# A helical minibinder against an alpha/beta hydrolase

The target is an alpha/beta hydrolase from Alphaproteobacteria, possibly one domain of a larger protein.

Target sequence: MRPAALDLPEHETEQDARPSRKQFVDIGGLDLAYVEIAGSEPPLVLVHGFTDTSRSFSLLVPYLAGRRLIMPDLRGHGASQAGEDCAVADFAEDIAGLIRRLRLDRPVLVGHSLGAMVSIALAARHPELIGGLVVVAGTLKTGFAPDHPLVAGVAALRDPIAPADPFYDWWHACGPGVPRAFLAAMAQDASAMPAARWRAILEEIRRTDLTAAARAVRVRTLIIAGACDPLFGEAHQQALAQALAGSRLVWAEHCGHNPHWEDPAFVAEAIVEMMPRLGE

Starting binder, 66 residues: SAREALEALIDATMEALRELPGGEDTVAFVDEFLDIFYDFHDAIGTSPDDEAAYRRLLERLERLVA

Predicted starting complex, target first:
Amino acid sequence: MRPAALDLPEHETEQDARPSRKQFVDIGGLDLAYVEIAGSEPPLVLVHGFTDTSRSFSLLVPYLAGRRLIMPDLRGHGASQAGEDCAVADFAEDIAGLIRRLRLDRPVLVGHSLGAMVSIALAARHPELIGGLVVVAGTLKTGFAPDHPLVAGVAALRDPIAPADPFYDWWHACGPGVPRAFLAAMAQDASAMPAARWRAILEEIRRTDLTAAARAVRVRTLIIAGACDPLFGEAHQQALAQALAGSRLVWAEHCGHNPHWEDPAFVAEAIVEMMPRLGE
Amino acid sequence: SAREALEALIDATMEALRELPGGEDTVAFVDEFLDIFYDFHDAIGTSPDDEAAYRRLLERLERLVA
């Protein structure tokens, strides 16, 4: 409790009665929020997808027990500042800045969806910064037509976006094993993003083609794909595997677009196979 | 041990989250559980034998799920 004589800004503490795990780092003109879990080196940097936050990896955490984890919020998501730009390259430079400011020693990047695109771009632009790349439910380019359900759904969003918006029945569709309480929290996170930001980021995603960047990646690379992913199906994953030379492609056989939610044990097992054993 | 009791209660809480309906109270519960959950995994990575730390986390989780 703050002394009345110090009169700290009440609005900054008004909604948080309990400690928050989110920390902040200034990456050179933008504050990024992140969650860190202490553990063995090398660190894993887990980069969430479009409309998500660091919470997206919470179901994966117990299967990575003992490992150092860094889970940032991308600019304009969660507790991170929005910035003026939202291209995939801008997100990639943000994460590169975070790696430098936290002095992370060649972390393994694990990116989901948009975060996978960001991680590919980062690995191509700054190969010296990372020790490995994991692409979860990713793509080189979306190929979304104007009538694609995501494009149409995002165009229809209006502020305030309700956490119960029926669009989440589609956007967060996943198997019955994913806890309903977790999905409610993900919907809350997504609803905190203004409709204009949903549209601006989706436009940048749609204009991105990572084919050349992926061909430049030289670090050890793992591709994890949901066999039932309605956004980035088999053709997308084969294109990724072809461009990311020497990569290993594994299929989460019963998962859609969110394998780290639907089968976190499988996802973690695949990641751990490319990591040093704990205690070495 | 406190660590074993905490692990068991975390597992039970994760299972209960499968059936909780959506809403503001559920999201607040998830946030508080997640903080305890991350503190537990942080303790594993830094001080795996600190039974007092696990007991404090267990007490926090017991209050949350009461």

The site on the target has a helical stretch from Arg55 to Pro62, flanked on one side by Arg21 and the strand and loop around Ile37 and Ala38, and on the other by Pro179 and a helix bearing Ala181, Ala184 and Ala185. The binder lays its second helix across this surface, with its first helix alongside.

All structures and binding effects described here are computed, and none is an observation. Each trial modifies the baseline, meaning the best design up to that point.

## Trial 1: His41→Phe

Binder His41, in the second helix, rests against the target's Ile37, Val61 and Pro62. Of the baseline and the His41→Phe variant, the better predicted binder is the baseline, by a wide margin.

The variant finds no dependable placement on the target. Although the neighbors are nonpolar, the position may need the smaller ring or the polar nitrogens of histidine, which stays.

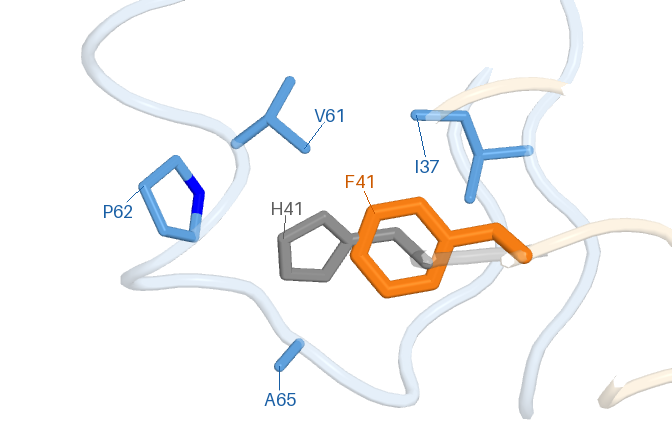
His41→Phe is laid onto the baseline pose near Ile37, Val61 and Pro62, with the old side chain gray, the new one orange and target residues blue. These views use one predicted model apiece and draw its polar contacts as dashes; the discussion ignores those that don't recur across predictions.

## Trial 2: Thr26→Ser + Phe37→Met

Binder Thr26 lies against target Ala181, and binder Phe37 covers target Val61 and Pro62. With Thr26→Ser + Phe37→Met, the predicted affinity rises, and both changes enter the baseline.

Ser26 only grazes Ala181, while Met37 keeps the ring's partners. Binder Leu17 leaves Ala181, giving up a backbone hydrogen bond, and settles on target Pro179. A smaller residue at 26 and a flexible one at 37 may let the helix seat more comfortably, but their contributions cannot be separated.

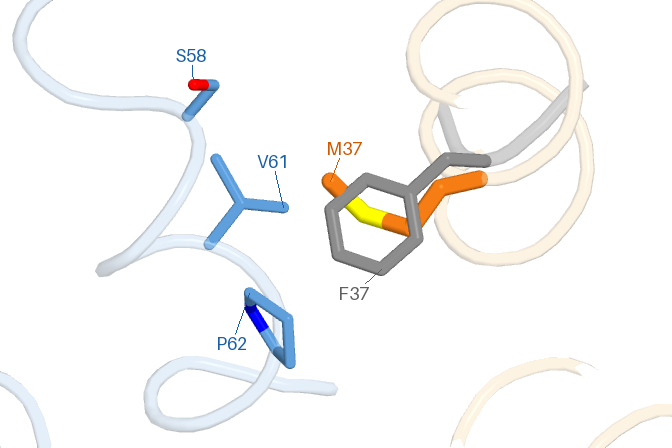
Phe37→Met is shown with target Ser58, Val61 and Pro62.

## Trial 3: Asp39→Leu + Asp42→Asn

Binder Asp39 forms a salt bridge with target Arg21, and binder Asp42 hydrogen-bonds to the backbone of target Ala38. The affinity computed for Asp39→Leu + Asp42→Asn trails that of the baseline by far, and both aspartates are retained.

No reliable complex emerges. The pair removes negative charge near an arginine, a plausible cost, though either change could be responsible.

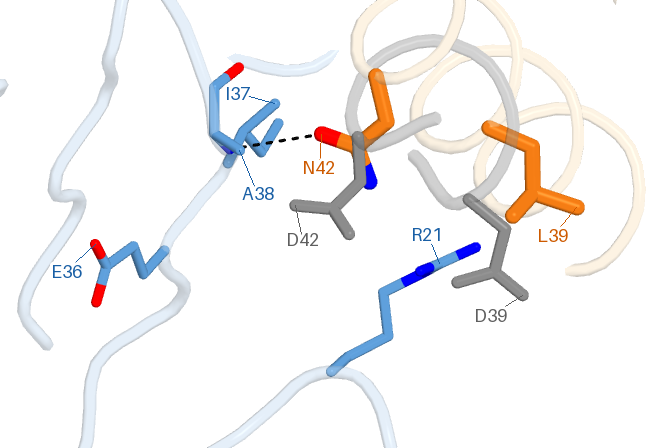
Asp39→Leu and Asp42→Asn appear beside target Arg21, Ile37 and Ala38.

## Trial 4: Tyr38→Leu

Binder Tyr38 spreads over the target's Arg21, Val35, Ile37, Ser58 and Val61. The Tyr38→Leu variant is predicted to be the stronger binder and becomes the baseline.

Leu38 keeps Arg21, Ile37 and Val61 but no longer reaches Val35 or Ser58, and binder Met37 slips off Val61. The smaller footprint suggests that fit matters more than reach here. A compact aliphatic side chain may suit the Ile37 and Val61 surface without having to accommodate a rigid ring and its hydroxyl.

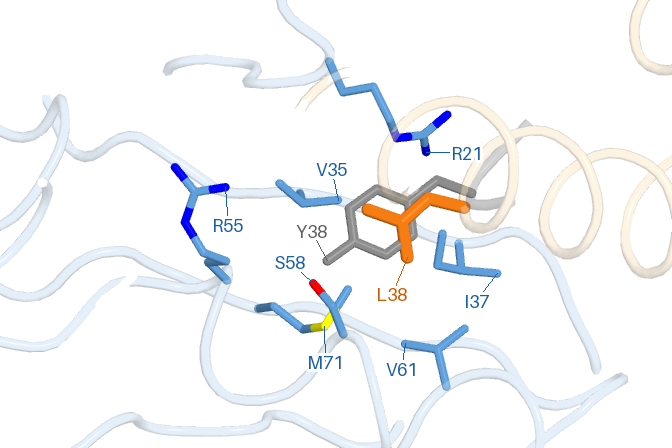
Tyr38→Leu is shown among target Arg21, Val35, Ile37, Ser58 and Val61.

## Trial 5: Leu17→Tyr + Gly45→Tyr

Binder Leu17, in the first helix, touches target Pro179, while binder Gly45 just brushes target Ala38 and Gly39. Of the baseline and the double tyrosine variant, the baseline is expected to bind far better, so it stands.

Tyr17 reaches the target's Leu59, Pro179 and Ala181, and Tyr45 lies on its loop from Ala38 to Ser40. Elsewhere, binder Met14 loses target Leu59, binder Arg18 loses its packing on target Gly177, and binder Glu32 loses a salt bridge to the target's own Arg18. One or both rings may gain their contacts by displacing better ones.

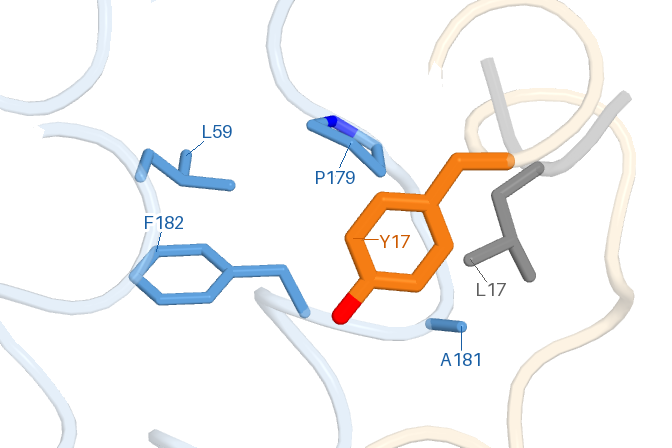
Leu17→Tyr is shown near target Leu59, Pro179, Ala181 and Phe182.

## Trial 6: Ser26→Leu + His41→Trp

Binder Ser26 skims target Ala181, and binder His41 now sits on target Val61 and Pro62. With Ser26→Leu + His41→Trp, the modelled affinity falls steeply, and neither change is kept.

The variant has no well-defined binding mode. Both changes add bulk, so crowding is possible at either end of the helix. The result agrees with that for phenylalanine at 41 but does not single out tryptophan.

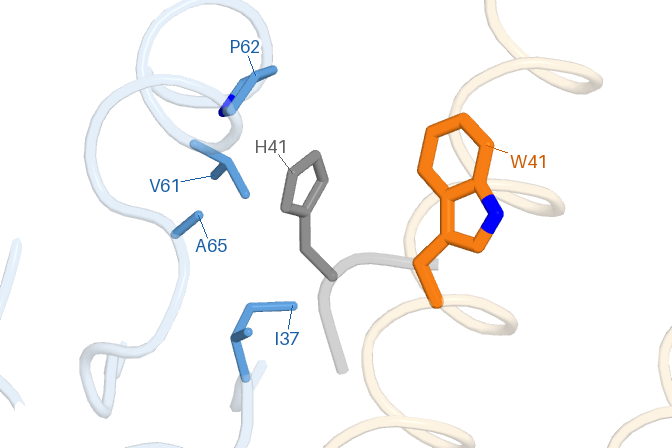
His41→Trp is superposed on the baseline pose near target Ile37, Val61, Pro62 and Ala65.

## Trial 7: Val27→Ala

Binder Val27 nestles against target Ala184 and Ala185. The predicted affinity conferred by Val27→Ala is far below that of the baseline, which keeps its valine.

The shortened variant cannot be placed with any assurance. Alanines offer a low, nonpolar surface, and the binder probably needs the methyl groups of valine to close the gap to it.

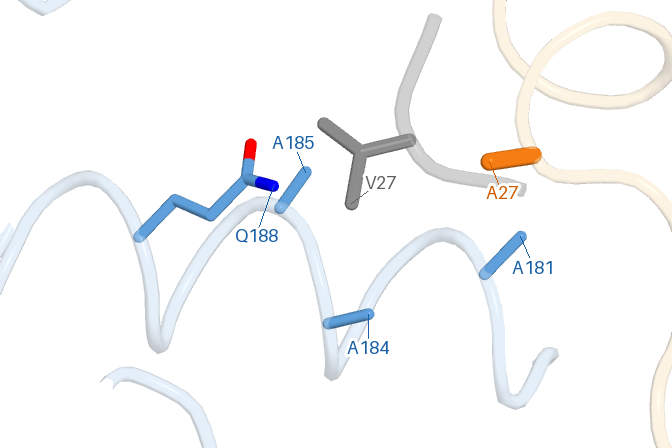
Val27→Ala is shown facing target Ala181, Ala184, Ala185 and Gln188.

## Trial 8: Arg63→Gln

Binder Arg63, in the third helix, has no lasting contact with the target. The Arg63→Gln variant is computed to be neither appreciably stronger nor weaker, and the baseline is unchanged.

Gln63 also stays clear of the target, which probably explains why the charge matters little. A new contact between binder Glu24 and target Pro163 brings no evident benefit.

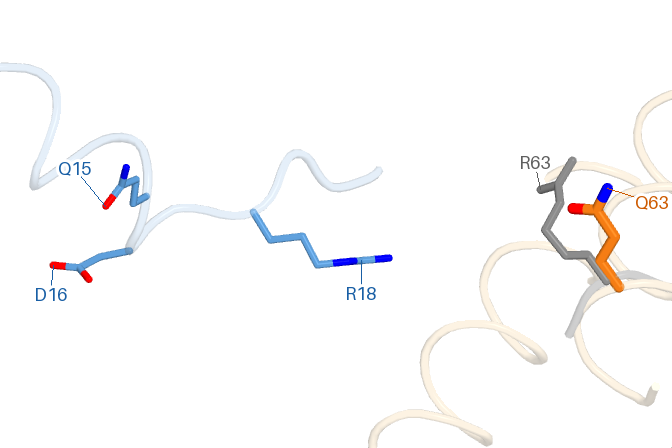
Arg63→Gln is shown with target Gln15, Asp16 and Arg18.

## Trial 9: Gly22→Lys

Binder Gly22, in the loop between the first two helices, lightly touches target Arg180 and Ala181. Of the baseline and the Gly22→Lys variant, the better predicted binder is the baseline, and glycine remains.

Lys22 makes only a glancing contact with Arg180. The turn may depend on the backbone freedom of glycine, and a positive charge beside an arginine could add to the cost.

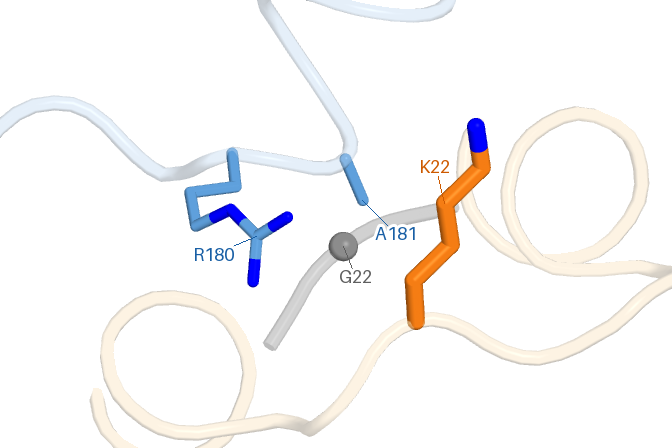
Gly22→Lys is shown beside target Arg180 and Ala181.

## Trial 10: Ser26→Val + Met37→Leu

Binder Ser26 sits at the edge of target Ala181, and binder Met37 now lies along target Ser58 and Pro62. With Ser26→Val + Met37→Leu, the expected affinity drops sharply, and the pair is set aside.

No convincing pose results. Both changes put a branched side chain in place of an unbranched one, which may hinder close seating, but neither is tested alone.

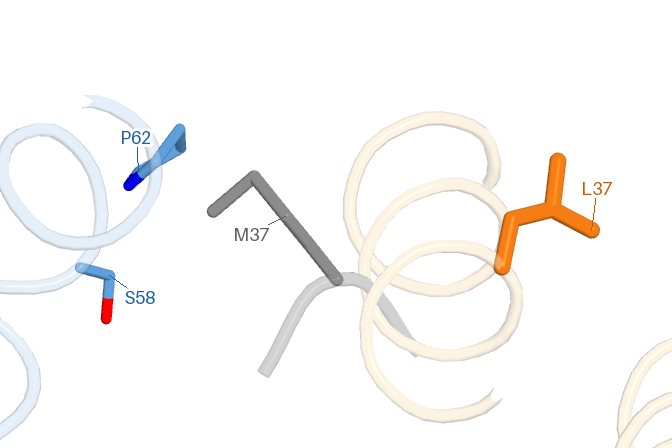
Met37→Leu is laid onto the baseline pose next to target Ser58 and Pro62.

## Trial 11: Thr46→Ser + Arg63→Gln

Binder Thr46 makes marginal contact with target Ala38, and binder Arg63 has no steady partner on the target. The affinity predicted for Thr46→Ser + Arg63→Gln roughly equals that of the baseline, which carries on unaltered.

Ser46 touches Ala38 just as lightly, and Gln63 remains uninvolved. The methyl group of threonine appears to add little at this rim.

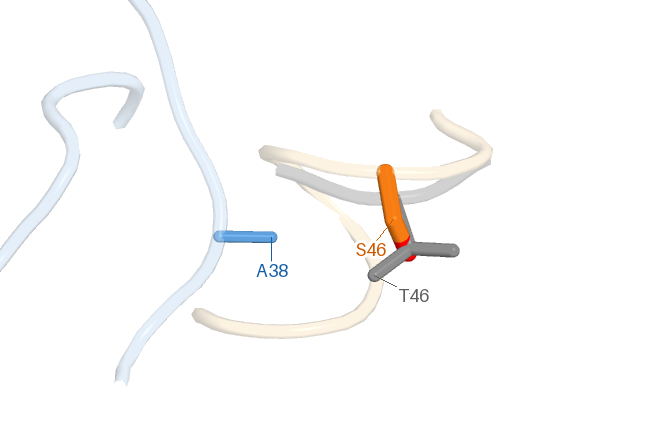
Thr46→Ser is shown beside target Ala38.

## Trial 12: Met14→Leu + Leu34→Arg

Binder Met14 leans on target Leu59, and binder Leu34 on target Ser58. The Met14→Leu + Leu34→Arg variant is modelled as much the weaker binder and is not adopted.

Its position on the target is uncertain. Arginine would bring a charge into the middle of the interface, near target Arg55, while leucine at 14 might fall short of Leu59. Either could contribute.

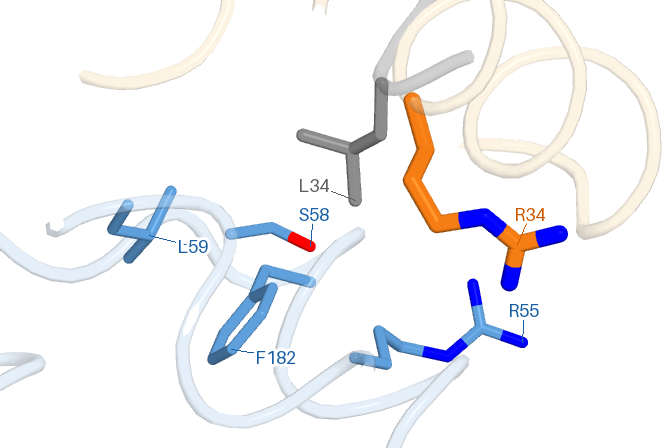
Leu34→Arg is superposed on the baseline pose amid target Arg55, Ser58, Leu59 and Phe182.

## Trial 13: Gly22→Ile + Leu38→Ala

Binder Gly22 borders target Arg180 and Ala181, and binder Leu38 contacts target Arg21, Ile37 and Val61. Of the baseline and this variant, the baseline is by far the better predicted binder and is retained.

The variant settles into no trustworthy pose. Isoleucine may strain the turn, and alanine would leave a nonpolar patch poorly covered. The share of each is unknown.

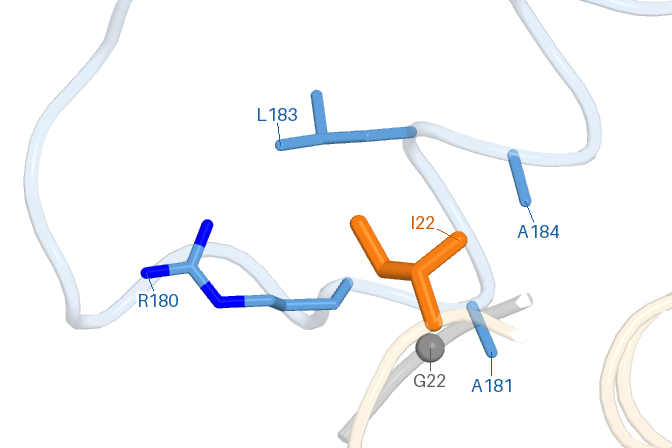
Gly22→Ile is laid onto the baseline pose near target Arg180, Ala181, Leu183 and Ala184.

## Trial 14: Leu38→Tyr + Asp42→Ser

Binder Leu38 lies against target Arg21, Ile37 and Val61, while binder Asp42 touches target Ile37 and hydrogen-bonds to the backbone of target Ala38. With Leu38→Tyr + Asp42→Ser, the computed affinity falls a long way, so the baseline holds.

Tyr38 regains Val35 and Ser58, and Ser42 preserves the hydrogen bond but leaves Ile37. Trial 4 suggests that tyrosine accounts for some of the loss. The missing carboxylate at 42 may add to it.

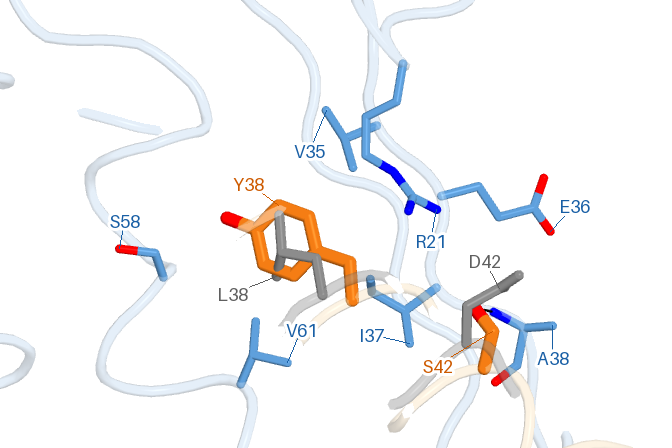
Leu38→Tyr and Asp42→Ser are shown with target Arg21, Val35, Ile37, Ala38, Ser58 and Val61.

## Trial 15: His41→Val + Arg60→Lys

Binder His41 rests on target Val61 and Pro62, whereas binder Arg60, in the third helix, has no persistent target contact. The predicted affinity conferred by His41→Val + Arg60→Lys lags far behind that of the baseline, and both changes are dropped.

The binder shifts. Val41 meets target Ala65 in place of the histidine's partners, binder Ile10 and Asp11 engage target Tyr63, and binder Val27 loses target Ala184. Since Lys60 stays off the interface, position 41 is the likelier cause, although it is not isolated.

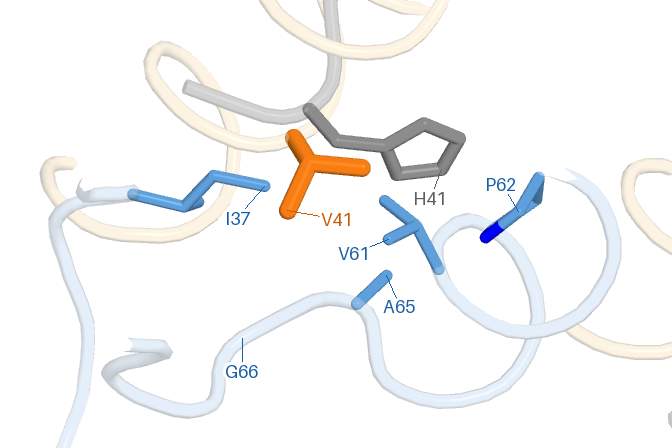
His41→Val is shown near target Ile37, Val61, Pro62 and Ala65.

## Trial 16: Asp39→Glu

Binder Asp39 is salt-bridged to target Arg21. The Asp39→Glu variant is predicted to bind about as well as the baseline, and aspartate stays.

Glu39 lies against Arg21 without forming the bridge, and binder Asp42 also comes into contact with that arginine. Negative charge nearby may matter more than one exact pairing.

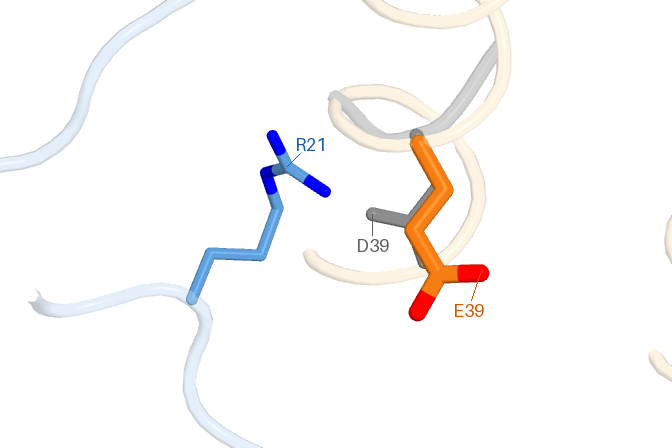
Asp39→Glu is shown beside target Arg21.

## What the target wants from a binder

The best design carries Thr26→Ser + Phe37→Met + Tyr38→Leu. It is predicted to bind far better than the starting design, with a well-defined modelled interface.

Final sequence: SAREALEALIDATMEALRELPGGEDSVAFVDEFLDIMLDFHDAIGTSPDDEAAYRRLLERLERLVA

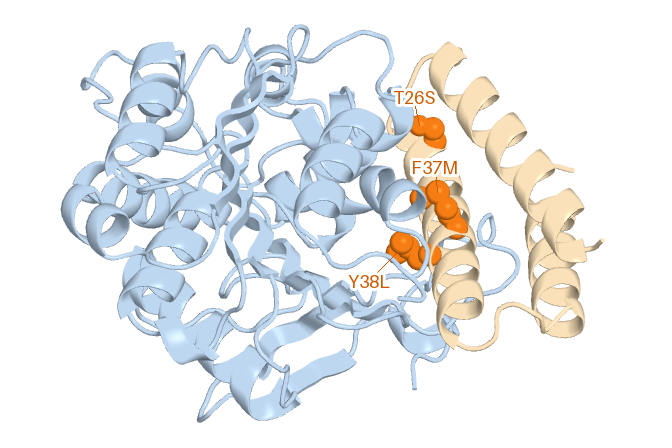
The final complex has the target in pale blue, the binder in pale orange and the side chains that differ from the start as orange spheres.

The predictions favor a second helix with a nonpolar face of moderate-sized side chains. Binder Val27 and Val30 meet the target's alanine-rich helix, binder Leu34 and Met37 lie along target Ser58, and binder Leu38 covers target Ile37 and Val61. The clearest evidence comes from single changes, which favor valine over alanine at 27, leucine over tyrosine at 38, histidine over phenylalanine at 41 and glycine over lysine at 22. Ser26 and Met37 are supported only as a pair.

Around this face, the modelled complex pairs binder acids with target arginines: Asp31 with Arg55, Glu32 with Arg18, and Asp39 with Arg21, where glutamate serves about as well. Binder Asp42 and Arg18 hydrogen-bond to the target backbone at Ala38 and Gly177, respectively, while binder Met14 and Leu17 add packing on target Leu59 and Pro179. Binder positions 46 and 63 tolerate the polar replacements tried.

The predictions argue against replacing His41, trimming Val27 or giving position 22 a large side chain. More tentatively, because the changes came in pairs, they disfavor added bulk at 17, 26 and 45, a positive charge at 34 and the loss of the acids at 39 and 42. On this surface they favor close fit over a wider spread of contacts.